The target is holo-[acyl-carrier-protein] synthase from Alphaproteobacteria: MIIGIGTDMTVTARIEASCQRLGNRFLDRIFTSAEQSESITRGSRRMDFLASRFAAKEAVWKAINADRQAVIALNEIEILPDPSGAPKVTLYGSALNVARAKGLKNWQIDISLSDESGLALAFVVFSAP

The starting design is a 63-residue minibinder: MSEEEITEELIELFKDFMKVFKKLMKEMAKSGGVGDPEVIKSLKEMQERFMRKALEFIKEQRK

Co-folded model of the target and the binder:
Amino acid sequence: MIIGIGTDMTVTARIEASCQRLGNRFLDRIFTSAEQSESITRGSRRMDFLASRFAAKEAVWKAINADRQAVIALNEIEILPDPSGAPKVTLYGSALNVARAKGLKNWQIDISLSDESGLALAFVVFSAP
Amino acid sequence: MSEEEITEELIELFKDFMKVFKKLMKEMAKSGGVGDPEVIKSLKEMQERFMRKALEFIKEQRK
């Protein structure tokens, strides 16, 4: 059963500007340490990676929190490549509690990511059996 | 239509939307327009229209 859907678009240049202006304070507030480490491996595509993850986190937030009742920090939503390279969503803290409350034990998140020309786009389907 | 079939159809609709979105982004990058606030606003409106269509699709399949 589909419980919620979400989408978001993020301009890569805005993420880059926030990183330049705020440094680690911005990174630590939004991204997990694992996401930050993975971003460094992307070389010249680092800001594209971070922008895609920001858009993905926002889309997940919208999909699980459509009624806007929970306080969820974006670093509680982690998106990293699995062994195949596909994006895998892991939830922590309040994000996990909300997903369990709405989707019970078998909640599922399907995510599609794309970026092109300095824009990142994400689409999320939140479901349970 | 089952909930699984609805989910599959939504993902296919998003993939089609992504193809159109990517084409527009590539054309705008050639003209140097991607950073223009009015262009960004138009792209966000396009995304919001997709979202409304996706929600309407779910609603119609559950009637």
């Amino acid at each position: 059963m589909i419980i919620g859907i979400g989408t978001d678009m993020t301009v890569t240049a805005r993420i880059e500007a926030s990183c330049q202006r705020l440094g680690n304070r911005f990174l630590d507030r939004i991204f997990t340490s694992a996401e930050q480490s993975e971003s460094i491996t992307r070389g010249s595509r680092r800001m594209d990676f971070l922008a895609s993850r920001f858009a993905a986190k926002e889309a997940v937030w919208k999909a699980i929190n459509a009624d806007r009742q929970a306080v969820i920090a974006l670093n509680e939503i982690e998106i990293l490549p699995d062994p195949s390279g596909a994006p895998k969503v892991t939830l922590y803290g309040s994000a996990l509690n909300v997903a369990r409350a709405k989707g019970l034990k078998n909640w599922q998140i399907d995510i599609s990511l794309s970026d092109e020309s300095g824009l990142a786009l994400a689409f999320v389907v939140f479901s349970a059996p | 239509m089952s909930e699984e079939e609805i989910t599959e159809e939504l993902i296919e609709l998003f993939k089609d939307f992504m193809k159109v979105f990517k084409k527009l982004m590539k054309e705008m990058a050639k003209s140097g327009g991607v950073g223009d606030p009015e262009v960004i606003k138009s792209l966000k409106e396009m995304q919001e229209r997709f979202m409304r269509k996706a929600l309407e699709f779910i609603k119609e399949q559950r009637k």

The site is mostly a face of β-sheet, formed by target strands running from Met1 to Val11 and from Asp110 to Ala128, with a turn at Ser117. The binder lays two helices across it, joined by a loop. All structures and binding changes described here are a computational model's predictions, not experimental observations.

## Design 1: L10S and F50I

We begin with L10S in the binder's first helix and F50I in its second. Both original residues rest against target Phe123. The design scores far below the start, which remains our baseline. The model can no longer place the binder with confidence. Shrinking both side chains probably strips Phe123 of its hydrophobic cover, though we cannot divide the blame.

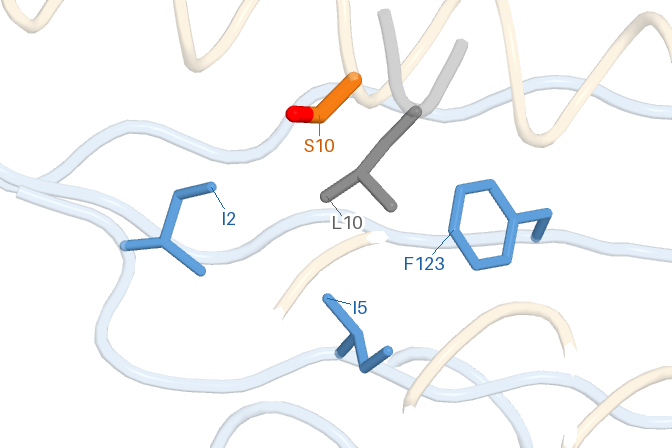
L10S, laid onto the starting pose near target Ile2, Ile5 and Phe123, with the old side chain gray, the new one orange and target residues blue. Dashes in these pictures mark polar contacts in a single prediction; some don't hold up in repeat predictions, and the text doesn't count them.

## Design 2: F14L and A29T

Binder Phe14 spans target Ser112, Leu121, Ala122 and Phe123, while Ala29 only grazes target Ser117. Together, F14L and A29T are predicted to be harmless, and the baseline stays. Leu14 reaches only Phe123, but Thr29 hydrogen-bonds to Ser117 and contacts shift along the first helix. Gains and losses may be cancelling.

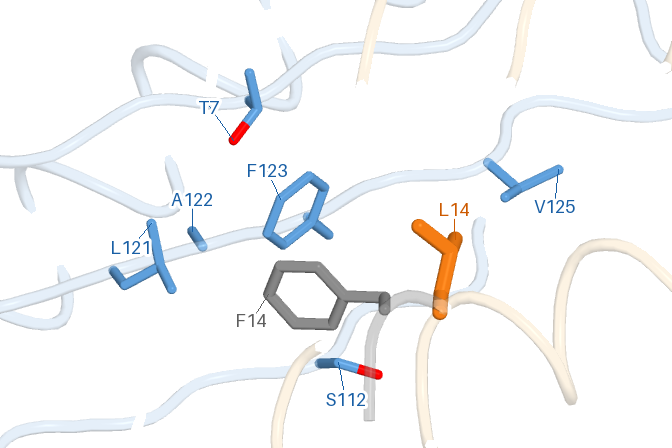
F14L among target Ser112, Leu121, Ala122 and Phe123.

## Design 3: E3Q

Binder Glu3 lies against target Met1 and hydrogen-bonds to the backbone of Ile2. With E3Q, the design is predicted to bind more tightly and becomes the baseline. Gln3 hydrogen-bonds to the Met1 backbone and to Ser127. Shedding the negative charge may be what suits this largely nonpolar corner.

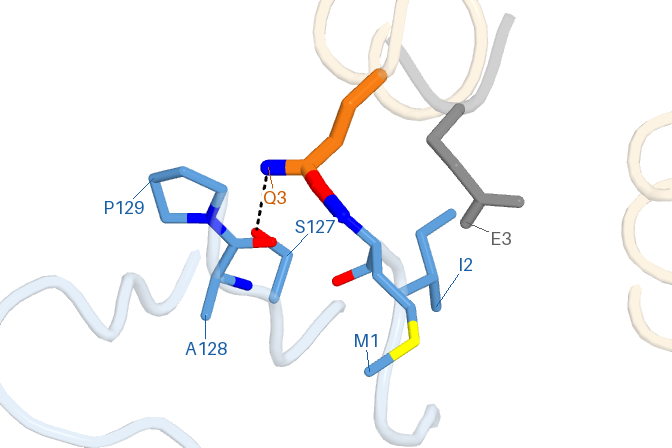
E3Q beside target Met1, Ile2 and Ser127.

## Design 4: M51L

In the second helix, M51L replaces a methionine touching target Ile5 and Thr7. This is a predicted loss, so we keep methionine. Leucine touches the same residues, although the distant bond from binder Gln3 to target Ser127 disappears. A branched side chain may fit less comfortably than a flexible one, but the local contacts do not explain the result.

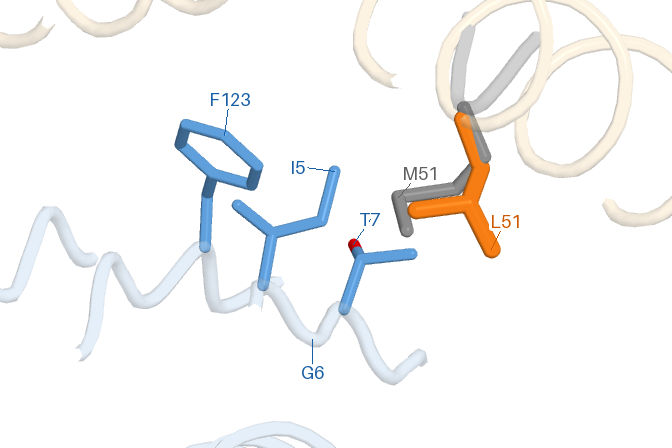
M51L over target Ile5, Gly6 and Thr7.

## Design 5: F14L

Now F14L comes alone, removing the ring that covers target Ser112 and Leu121 through Phe123. The design is a far poorer predicted binder, with no reliable docked position, and Phe14 stays. The broad aromatic ring seems hard to replace here. Design 2 tolerated leucine, but it had Thr29 and Glu3, so the cost apparently depends on the rest of the binder.

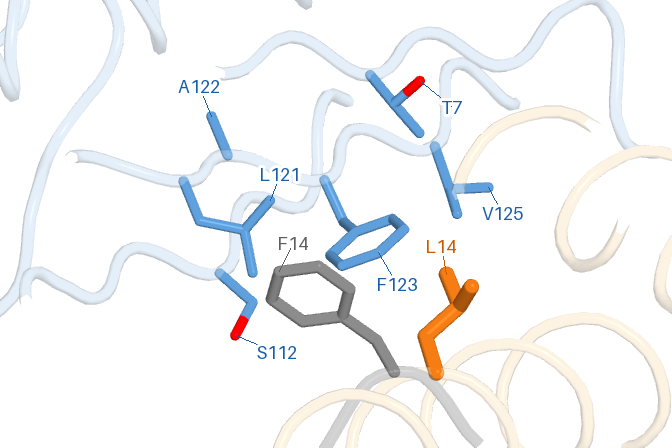
F14L with target Ser112, Leu121, Phe123 and Val125.

## Design 6: E4K

E4K reverses the charge of a first-helix residue that has no lasting contact with the target. It is predicted to be helpful and joins the baseline. Lys4 makes no lasting contact either, so any explanation is indirect. Perhaps it eases repulsion within the binder's glutamate-rich N-terminus.

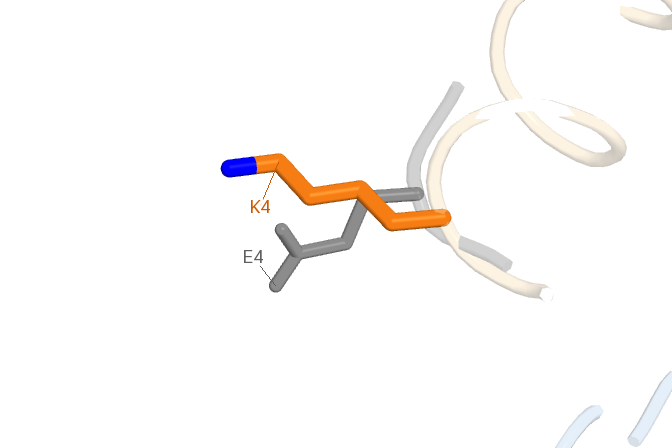
E4K, with no target residue close enough to draw.

## Design 7: L55F

Binder Leu55, in the second helix, leans on target Ile5. L55F scores level with the baseline and is not retained. The ring meets the same isoleucine and finds no new partner, which suggests that extra bulk has little to offer here.

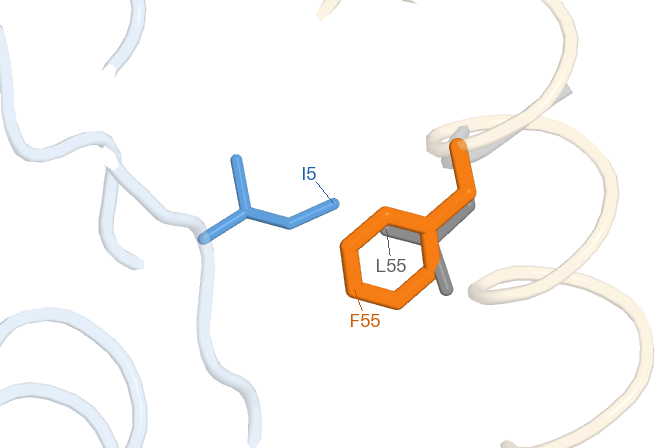
L55F next to target Ile5.

## Design 8: V34I and I40E

V34I alters a loop residue touching target Leu119, and I40E a second-helix residue that brushes Met9, Val11 and Leu119. Predicted binding is essentially unchanged, and we keep neither. Glu40 forms a salt bridge with target Arg14, but Ile34 leaves Leu119 and binder Lys44 leaves Met9. The new charge pair may simply offset the lost packing.

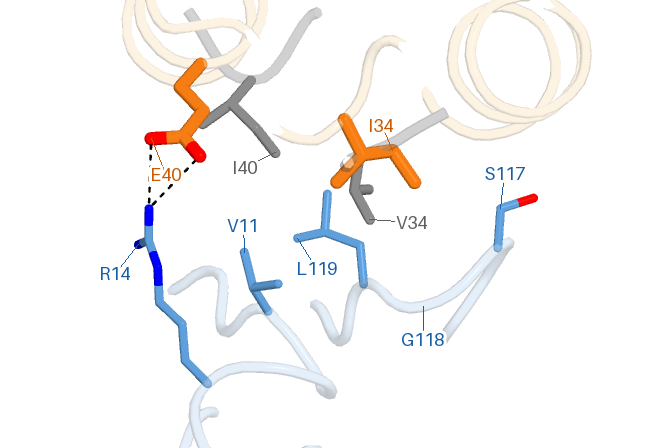
V34I and I40E near target Val11, Arg14, Ser117 and Leu119.

## Design 9: I11A and M25A

I11A and M25A trim the first helix, where Ile11 meets target Phe123 and Met25 meets Glu116, Ser117 and Leu119. The design is predicted to bind more weakly, so the baseline holds. Ala11 loses touch with the target, and Ala25 keeps only Glu116. Either loss of packing could be responsible.

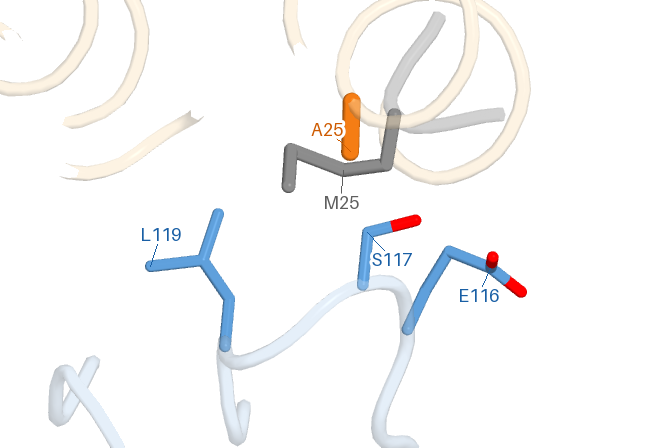
M25A beside target Glu116, Ser117 and Leu119.

## Design 10: Q3L and K22F

Q3L replaces the glutamine that hydrogen-bonds to target Met1 and Ser127 and touches Ala128. K22F replaces a first-helix lysine lying against target Glu116. The pair brings a large predicted gain and becomes the baseline.

Leu3 nestles against Met1, Ile2 and Ser127. Phe22 spreads across Ser114, Asp115, Glu116 and Leu119, while binder Lys26 gains a salt bridge to Glu116. The ring plausibly buries more surface than lysine did, but this design cannot separate the two mutations.

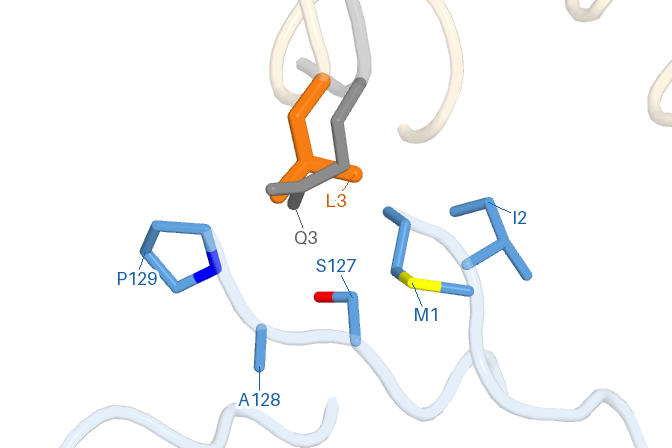
Q3L among target Met1, Ile2, Ser127 and Ala128.

## Design 11: M18A and Q47R

M18A shortens a first-helix residue touching target Ser114. Q47R changes a second-helix glutamine that hydrogen-bonds to target Thr7 and touches Asp8. The result is a better predicted binder, and both mutations carry forward.

Arg47 lies along Thr7, Asp8 and Met9 and forms a salt bridge with Asp8, despite the positive target Lys62 nearby. Ala18 has little contact, but binder Phe22 now reaches Leu121. Both the charge pair and the extra room for the ring could contribute.

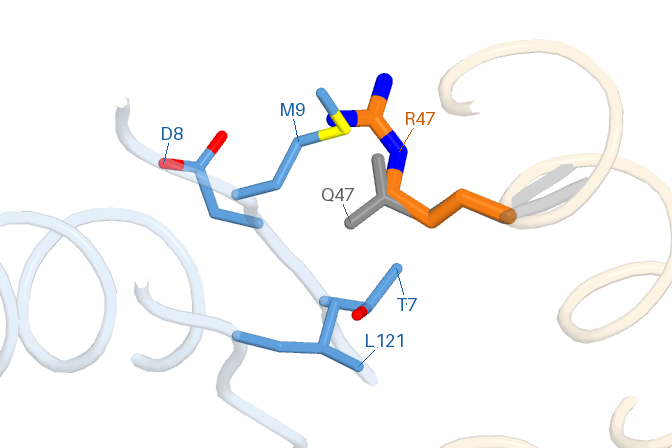
Q47R with target Thr7, Asp8 and Met9.

## Design 12: M25A

We return to M25A, this time alone, in a baseline where Met25 touches only target Leu119. The mutation is predicted to be harmless, though it is not adopted. Ala25 just skims Leu119. This hints that I11A caused the loss in design 9, although Phe22, which also covers Leu119, may since have made Met25 dispensable.

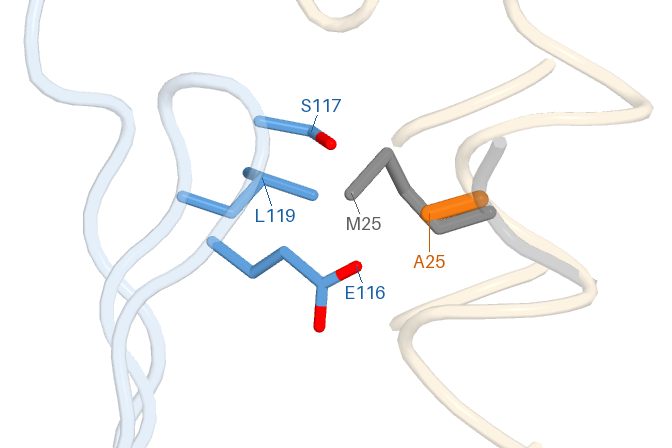
M25A near target Glu116, Ser117 and Leu119.

## Design 13: K44A and R47L

K44A and R47L remove positive charges from the second helix. Lys44 touches target Met9, and Arg47 pairs with Asp8 while contacting Thr7 and Met9. The design scores far below the baseline, and both mutations are dropped. Ala44 still touches Met9, but Leu47 keeps only Thr7, and several first-helix contacts vanish. Leaving Asp8 without a partner is probably part of the cost.

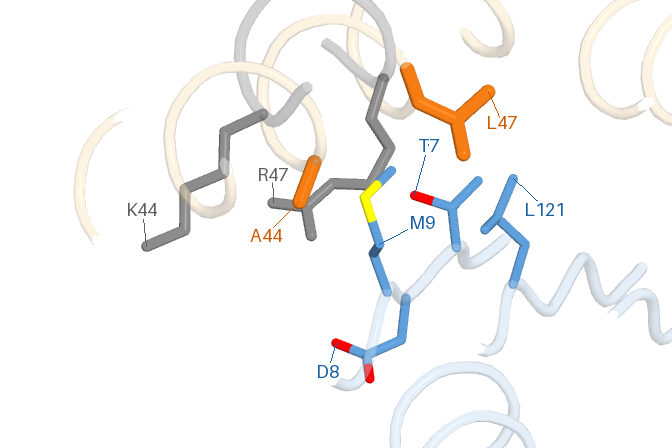
R47L and K44A with target Thr7, Asp8 and Met9.

## Design 14: K26R

Binder Lys26 forms a salt bridge with target Glu116. K26R is predicted to be neutral, so lysine stays. Arginine makes the same bridge, suggesting that either positive side chain serves.

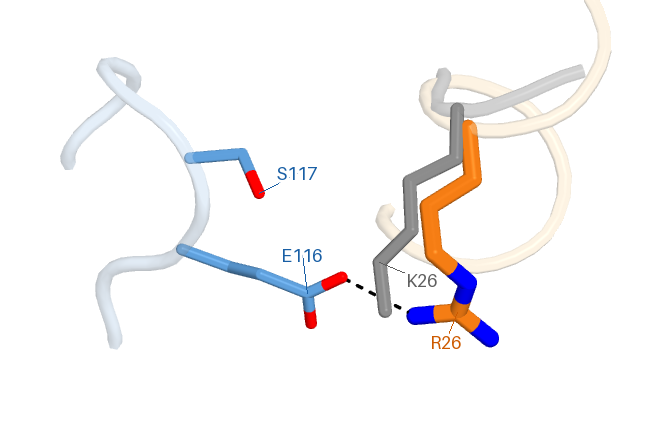
K26R beside target Glu116 and Ser117.

## Design 15: R47L

Here R47L comes alone, replacing the arginine that lies along target Thr7, Asp8 and Met9. It is predicted to be harmful, and Arg47 stays. Leucine again reaches only Thr7, but binder Lys44 now takes over the salt bridge to Asp8. That substitute was missing in design 13, which may explain the larger loss there.

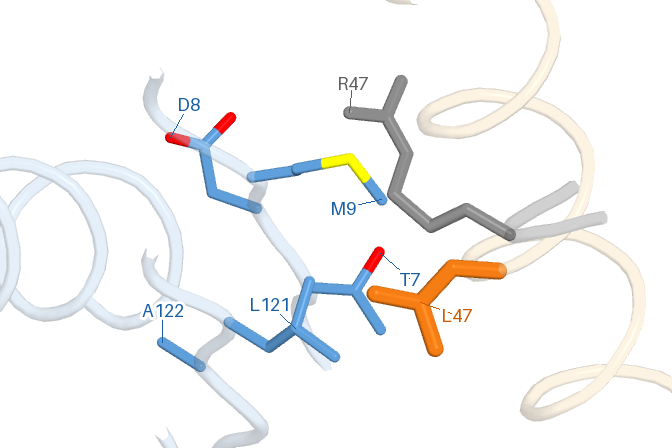
R47L over target Thr7, Asp8 and Met9.

## Design 16: L3Q

L3Q restores glutamine where leucine touches target Met1, Ile2, Ser127 and Ala128. The design scores about level with the baseline, which keeps Leu3. Gln3 contacts only Met1, hydrogen-bonding to its backbone. Since either residue serves, K22F probably supplied most of the gain in design 10, although the binder has changed since then.

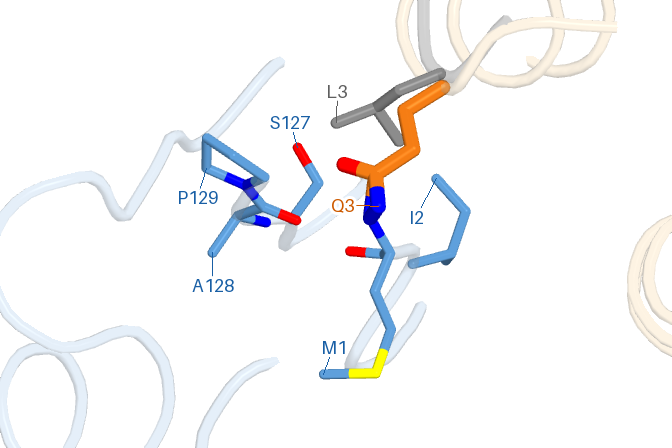
L3Q near target Met1, Ile2, Ser127 and Ala128.

## What this target wants

The best design overall is design 11: MSLKEITEELIELFKDFAKVFFKLMKEMAKSGGVGDPEVIKSLKEMRERFMRKALEFIKEQRK

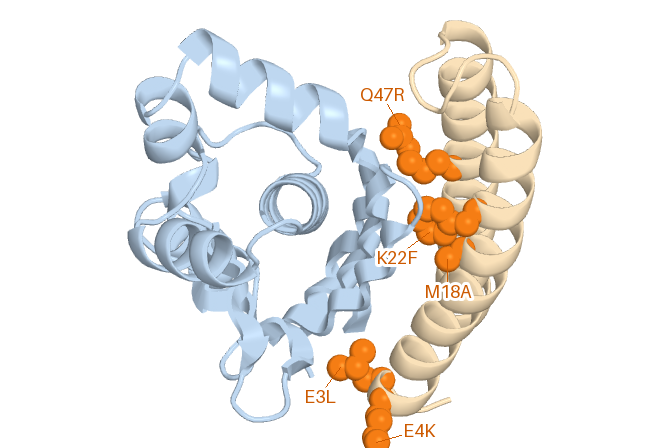
The whole final complex, with the target pale blue, the binder pale orange and side chains that differ from the start as orange spheres.

It carries E3L, E4K, M18A, K22F and Q47R. It is predicted to bind far more tightly than the start, and its modelled interface is confident.

The predictions favor a hydrophobic center over target Leu121 and Phe123, supplied by binder Phe14 with Leu10, Phe50 and probably Ile11. They favor an aromatic ring at binder position 22, spanning target Ser114 to Leu119, and methionine over leucine at position 51, against Ile5 and Thr7.

Around that center, they favor arginine at binder position 47 for target Asp8, with Lys44 nearby, and accept lysine or arginine at 26 for Glu116. Position 3 does best uncharged, as leucine or glutamine, and position 4 prefers lysine to glutamate for reasons the contacts do not reveal.

Extra bulk at position 55 brings no predicted gain, nor does a salt bridge from position 40 when packing is lost alongside it. Above all, the predictions argue against shrinking the central hydrophobic side chains or leaving target Asp8 without a positive partner.